Mutations in a nanobody modelled against a putative Sporocytophaga lipoprotein

An arginine flanked by glycines marks one loop of the target site, next to strands bearing hydrophobic side chains and a lysine. The target is a putative lipoprotein from Sporocytophaga, possibly a single domain of it, and the binder is a nanobody (VHH). All structures and effects on binding are computed, not measured.

Target sequence: MACSKPEKKELSISDFETKIKSDMDYYSMVETFGKPSKDIGRGIHIYVYELKDSTKMLVGFTDKVLYAKQINRKEEIVKDLLVGN

Starting nanobody: QVQLQESGGGLVQAGGSLRLSCAASGRTISGYILGWFRQAPGKEREFVAAVYPSGGRTYNADSVKGRFTISRDNAKNTVSLQMNSLKPEDTAVYYCAAFGSSTSYDADKQYWGQGTQVTVSS

Predicted complex (target, then binder):
Amino acid sequence: MACSKPEKKELSISDFETKIKSDMDYYSMVETFGKPSKDIGRGIHIYVYELKDSTKMLVGFTDKVLYAKQINRKEEIVKDLLVGN
Amino acid sequence: QVQLQESGGGLVQAGGSLRLSCAASGRTISGYILGWFRQAPGKEREFVAAVYPSGGRTYNADSVKGRFTISRDNAKNTVSLQMNSLKPEDTAVYYCAAFGSSTSYDADKQYWGQGTQVTVSS
């Protein structure tokens, strides 16, 4: 029997840029990006993903993805992926 | 710091229309995603619709697509929900919300109104 550690999904901004969609439900989001590290929302979910470059992806979520914003260590938004018109 | 107040709820017959409005005070809401949620007795609060800061992009729950239209007026600091072809299952307390601000990250920055009752009779 081979002994191996469970692999953790390493996420980059490119993974979100190419795959995130406003019509993703929770199952699709987790299948694509893995479980978020935490939920910091109140009433409306804000799922947090840690990225390889030490930034974070904040995903606003109800029954589907509403927004996805990359923030840096100073909590500035450096990328907004689902910008409306 | 943002206070939200809904209006326009009431009793309407199935197939009818109703327009909800939500006025914001304390701060301009131009930088927020604005949304409508609803809660029927014995059910959890559910998402209805959202409109992004630009006002051009909207997002509707499947249950209301083609029937409800969200809009915002940043100059008047308001968001509205036009509800057409109403069904008894649309009966709920409707809440407006402001969220997704980019000025600073804070889990406490989700603002909610007090709610307005919509009752759709058959």

Residues are numbered sequentially along each chain, not by an antibody scheme. Mutations are always in the binder, and each variant is compared with its parent, the best design up to that point.

Variant 1. Q110E replaces a CDR3 glutamine that rests against target Arg42 and Ile44 and hydrogen-bonds to their backbone. The mutation is predicted to be beneficial and is kept. Glu110 retains those contacts, adds a hydrogen bond to the Gly43 backbone and reaches Gly41 and Ile46. A carboxylate probably suits the backbone NH groups of this loop and the nearby positive charge.

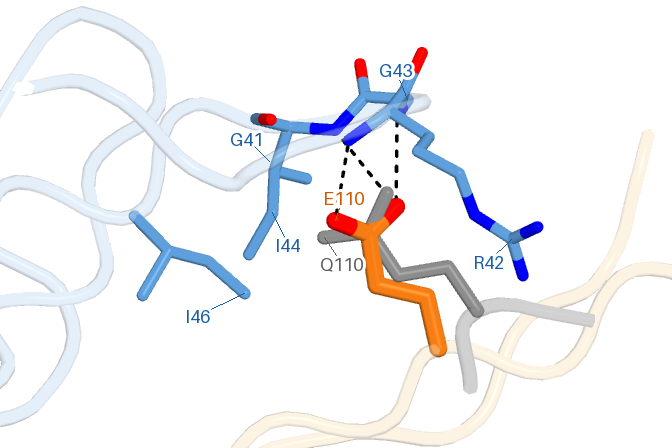
Q110E beside the target's Gly41 to Ile44 loop and Ile46, with the old side chain gray, the new one orange and target residues blue. Only one of the repeated predictions is pictured each time, with dashes for its possible hydrogen bonds; the text follows the consensus of the predictions, so the two can differ.

Variant 2. I33S alters a CDR1 isoleucine lying against target Tyr67. This variant scores below the parent. Ser33 loses Tyr67 and only grazes Leu66, so a small polar side chain apparently leaves this hydrophobic surface poorly covered.

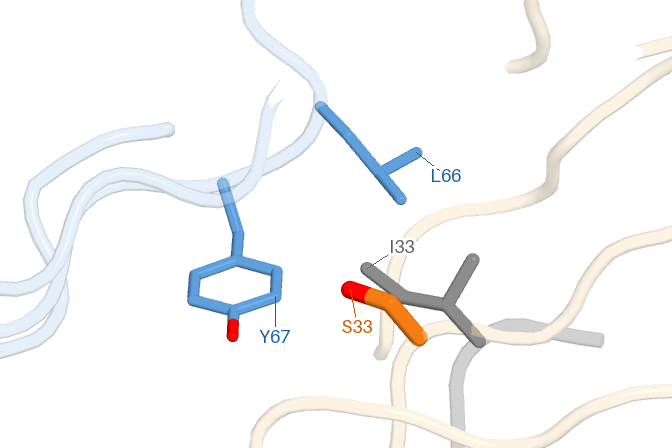
I33S with target Leu66 and Tyr67.

Variant 3. I33F changes the same isoleucine, again starting from its contact with target Tyr67. Predicted binding is stronger, and the mutation is carried forward. Phe33 covers both Leu66 and Tyr67. The broader nonpolar contact seems to outweigh the loss of a hydrogen bond from binder Tyr52 to the Leu66 backbone.

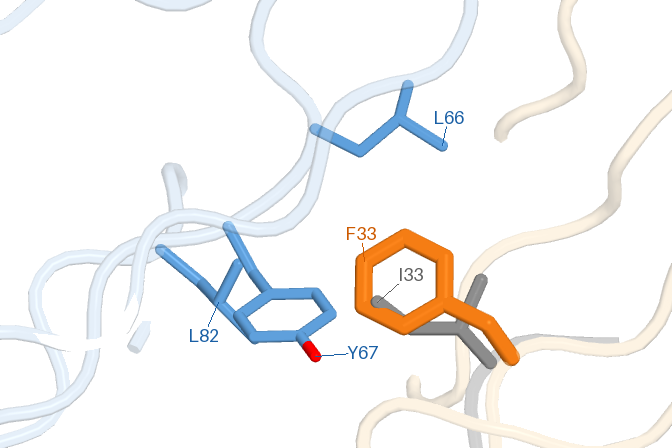
I33F with target Leu66, Tyr67 and Leu82.

Variant 4. F33W and E110D are combined, at the ring covering target Leu66 and Tyr67 and the glutamate holding the Arg42 loop. The pair scores far below the parent. Trp33 keeps the same partners, but Asp110 retains only the hydrogen bond to Gly43, and binder Arg57 loses its bond to target Ser22. Aspartate may be too short to span the loop, although a cost from tryptophan cannot be excluded.

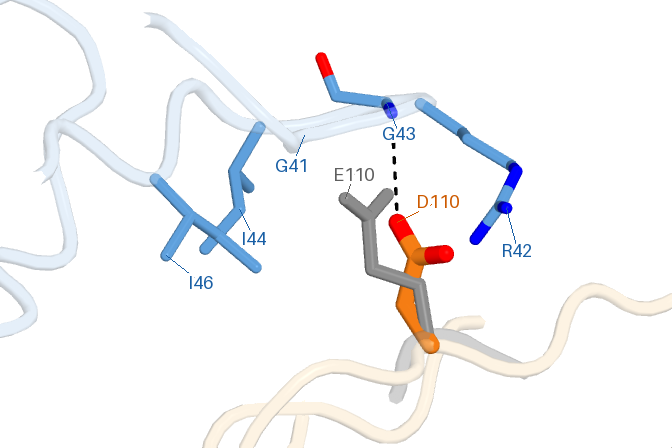
E110D with target Gly41 to Ile44 and Ile46.

Variant 5. Y105G and A107I both lie in CDR3, where Tyr105 contacts and hydrogen-bonds to target Glu75 and Glu76, and Ala107 touches Ile77. Together they are expected to help, and both join the parent. Gly105 gives up nearly all of the tyrosine's contacts, while Ile107 stays against Ile77. Binder Ser104 releases Glu76 and Ile77, and Ser102 gains hydrogen bonds to target Lys69 and Asp80. CDR3 may be settling into a better position, but neither mutation can be credited alone.

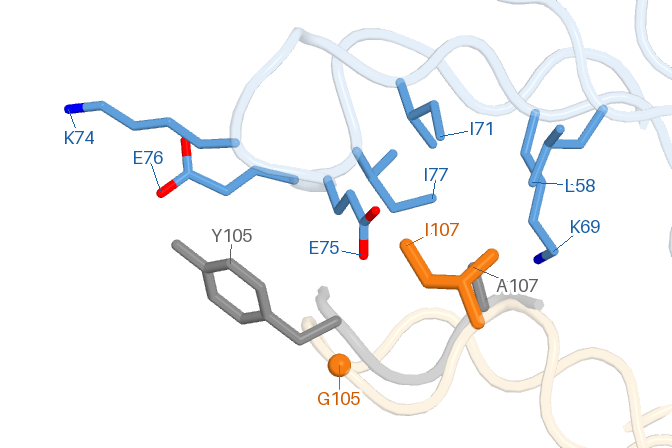
Y105G and A107I with target Leu58, Lys69, Ile71 and Lys74 to Ile77.

Variant 6. D106K reverses the charge of a CDR3 residue that has no steady target contact. It is predicted to be strongly deleterious. Lys106 reaches target Glu75 and Glu76, but the hydrogen bonds from the binder's Gly100 backbone to Lys69, and from Ser102 to Lys69 and Asp80, disappear. Approaching the acidic patch plausibly pulls CDR3 away from this more valuable network around Lys69.

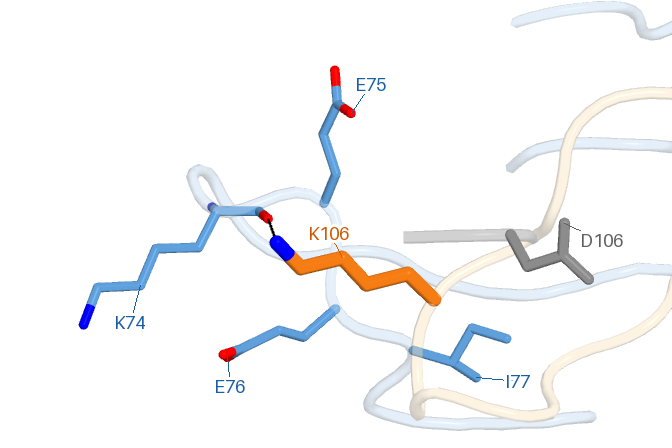
D106K with target Lys74 to Ile77, the old binder overlaid on the new pose.

Variant 7. G31T adds a side chain at a CDR1 position with no consistent target partner. Predicted binding is weaker. Thr31 finds no partner either, yet the Lys69 network is lost. Local contacts do not explain this, though the glycine may permit a backbone shape that supports CDR3.

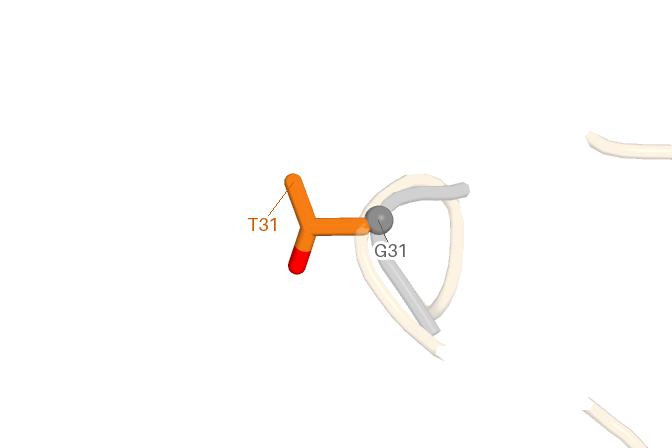
G31T, with no target residue close enough to be drawn.

Variant 8. Y52M in CDR2 is paired with S104G in CDR3. Tyr52 only brushes target Ser22, Val65 and Leu66, and Ser104 is in marginal contact with Glu75 and Glu76. The combination is expected to hurt. Met52 meets target Val83 and Gly104 remains peripheral, while binder Tyr59 shifts from Asp63 and Lys64 to Leu66. That rearrangement may contribute, but the two mutations cannot be separated.

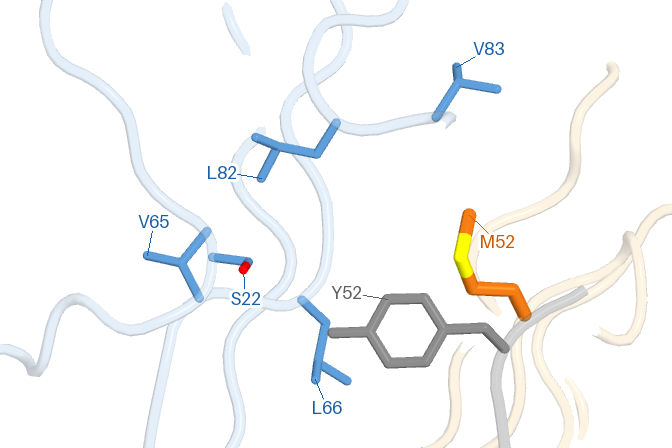
Y52M with target Ser22, Val65, Leu66, Leu82 and Val83.

Variant 9. S102T adds a methyl group to the serine that hydrogen-bonds to target Lys69 and Asp80. The variant scores below the parent. Despite keeping a hydroxyl, Thr102 makes neither bond and only skims Lys69 and Ile77, and binder Gly100 also releases Lys69. The branched side chain probably cannot adopt the required geometry.

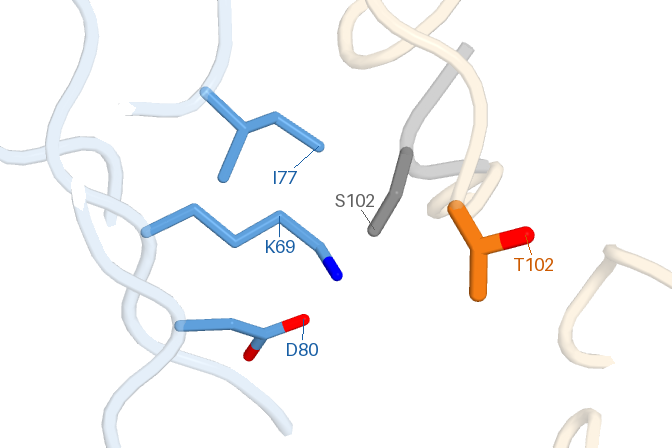
S102T with target Lys69, Ile77 and Asp80.

Variant 10. F99H replaces the CDR3 phenylalanine seated against target Ile44 and Leu66. Predicted binding is much weaker. His99 keeps Ile44 but loses Leu66, and binder Glu110 no longer lies snugly against Ile44. A smaller, polar ring seems a poor match for these aliphatic side chains.

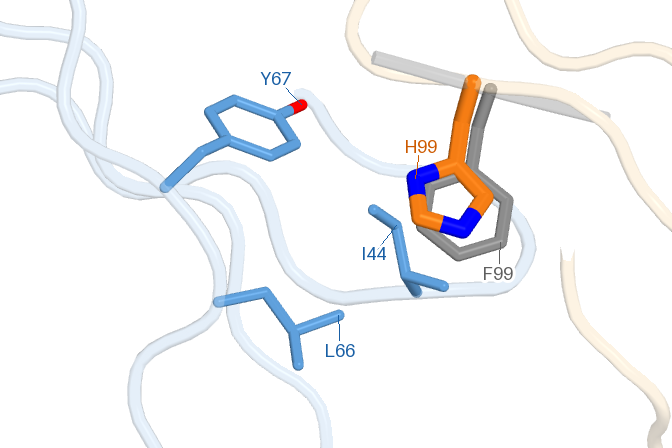
F99H with target Ile44, Leu66 and Tyr67.

Variant 11. Y59D replaces a CDR2 tyrosine that hydrogen-bonds to target Asp63 and lies along it and Lys64. The change is predicted to be neutral, and the parent is retained. Asp59 makes only a glancing contact with Leu66, against which binder Tyr52 now settles. Either this compensates, or the Tyr59 contacts are worth little, which would weaken that explanation for variant 8.

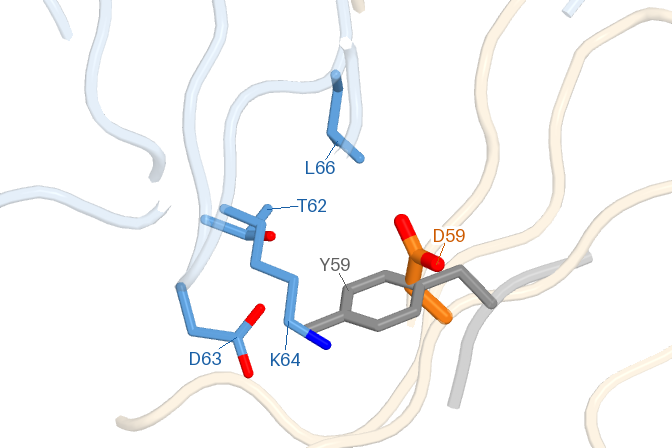
Y59D with target Thr62, Asp63, Lys64 and Leu66.

Variant 12. S101R and I107L alter a serine at the fringe of target Lys69 and the isoleucine against Ile77. The pair is expected to hurt considerably. Leu107 keeps Ile77 and adds Leu58, Arg101 gains no firm contact, and the Lys69 network is lost. A bulky positive side chain near a lysine is a plausible cause, though it is not tested alone.

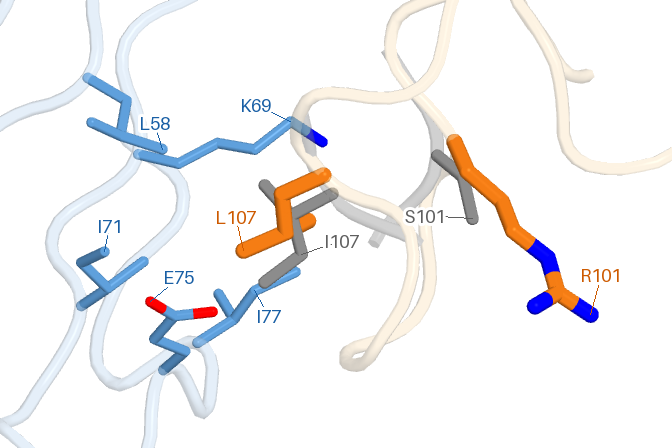
S101R and I107L with target Leu58, Lys69, Ile71, Glu75 and Ile77.

Variant 13. F99Y and G100S modify the ring against target Ile44 and Leu66 and the glycine whose backbone bonds to Lys69. This variant falls far below the parent in score. Tyr99 keeps both partners and adds Thr62, and the backbone bond to Lys69 passes to binder Ser101. Ser100 now sits against target Tyr67, which binder Phe33 loses. Crowding by the serine or poor accommodation of the tyrosine hydroxyl could be responsible.

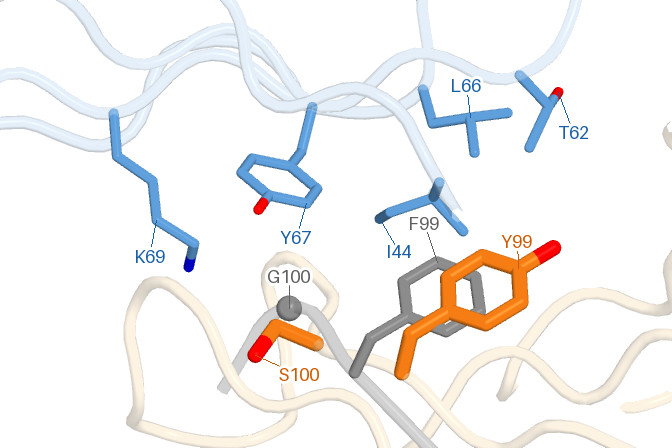
F99Y and G100S with target Ile44, Thr62, Leu66, Tyr67 and Lys69.

Variant 14. S104A removes the hydroxyl from a serine only loosely touching target Glu75 and Glu76. Predicted binding is essentially unchanged, so Ser104 stays. Ala104 rests against Glu76 with no other contact changes, suggesting that the hydroxyl is dispensable.

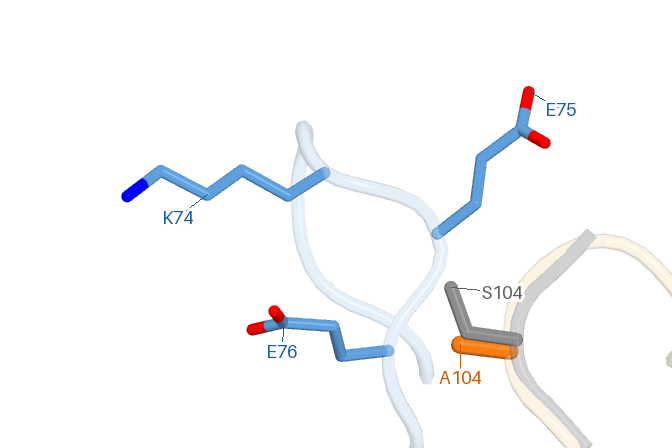
S104A with target Lys74, Glu75 and Glu76.

Variant 15. D108G and E110Y remove acidic CDR3 side chains, one touching target Ile40 and the other bonded to the Arg42 loop. They are predicted to be highly deleterious. Gly108 loses Ile40, and Tyr110 lies broadly across the loop but hydrogen-bonds only to the Ile44 backbone. The Lys69 network also breaks, and binder Asp62 comes close to the like-charged target Asp63. Ring contact seems not to replace the carboxylate, though D108G may share the cost.

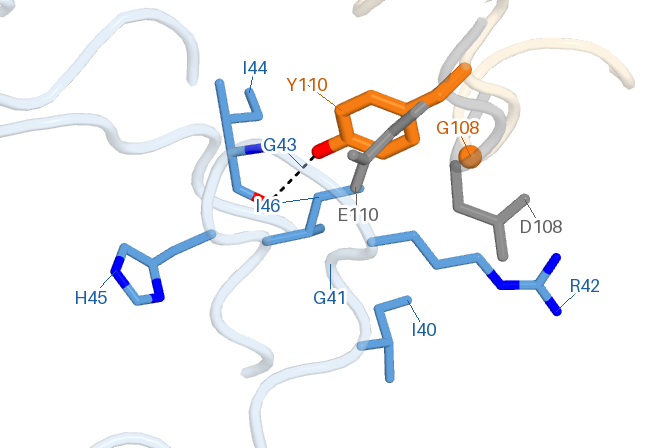
D108G and E110Y with target Ile40 to Ile46.

Variant 16. Y52V and S102M change the tyrosine lightly touching target Ser22, Val65 and Leu66, and the serine bonded to Lys69 and Asp80. Predicted binding weakens sharply. Val52 meets target Asn85, while Met102 makes neither of the serine's bonds, and binder Gly100 and Tyr59 lose theirs to Lys69 and Asp63. Variant 9 suggests that losing Ser102 accounts for at least part of the drop.

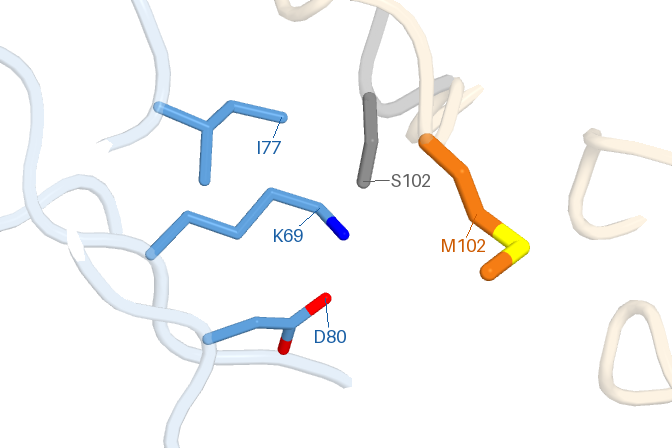
S102M with target Lys69, Ile77 and Asp80.

Variant 17. E110K reverses the charge of the glutamate that hydrogen-bonds to the backbone of target Arg42, Gly43 and Ile44. It scores far below the parent. Lys110 still touches Arg42 and Ile44 but makes none of these bonds, and the Lys69 network is lost too. Lysine cannot accept hydrogen bonds through its side chain and is probably repelled by Arg42.

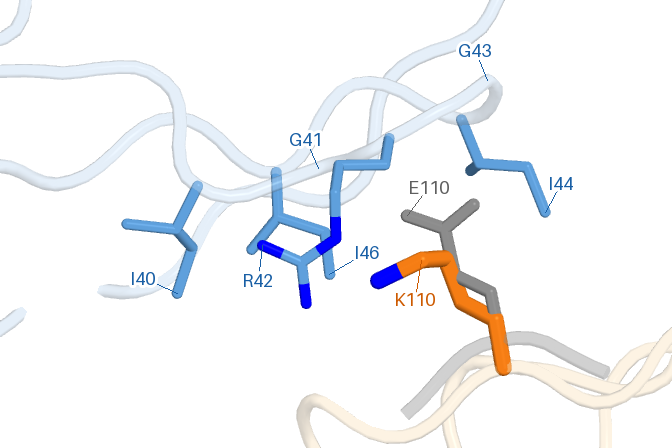
E110K with target Ile40 to Ile44 and Ile46.

The best design overall is variant 5, carrying I33F, Y105G, A107I and Q110E. It scores far above the starting nanobody, and its interface is modelled with confidence.

Final nanobody: QVQLQESGGGLVQAGGSLRLSCAASGRTISGYFLGWFRQAPGKEREFVAAVYPSGGRTYNADSVKGRFTISRDNAKNTVSLQMNSLKPEDTAVYYCAAFGSSTSGDIDKEYWGQGTQVTVSS

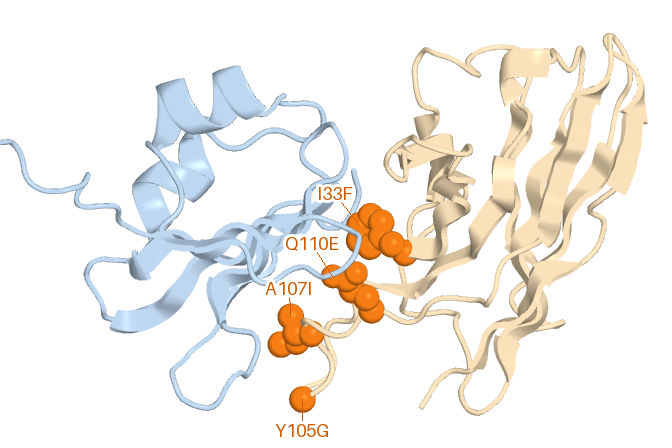
The final complex, with the target pale blue, the binder pale orange and side chains that differ from the start as orange spheres.

Against this target, the predictions favor a glutamate at binder position 110, long enough to accept hydrogen bonds along the backbone of the Arg42 loop. They favor phenylalanines at 33 and 99 to cover the target's Ile44, Leu66 and Tyr67, with framework Phe37 and Phe47 extending the contact to Thr62. Target Lys69 and Asp80 are best served by small, precisely placed residues, the binder's Gly100 and Ser102. Gly105 and Ile107, the latter against target Ile77, are favored as a pair. Binder Arg57 bonds to target Ser22, Asp23 and Asn85 but is never varied, and positions 59 and 104 each tolerate the single substitution tested alone.

The predictions disfavor small or polar replacements at 33 and 99, threonine at 31 or 102, and lysine at 106 or 110. New contacts near the target's Glu75 and Glu76 appear not to be worth disrupting the hydrogen bonds around Lys69.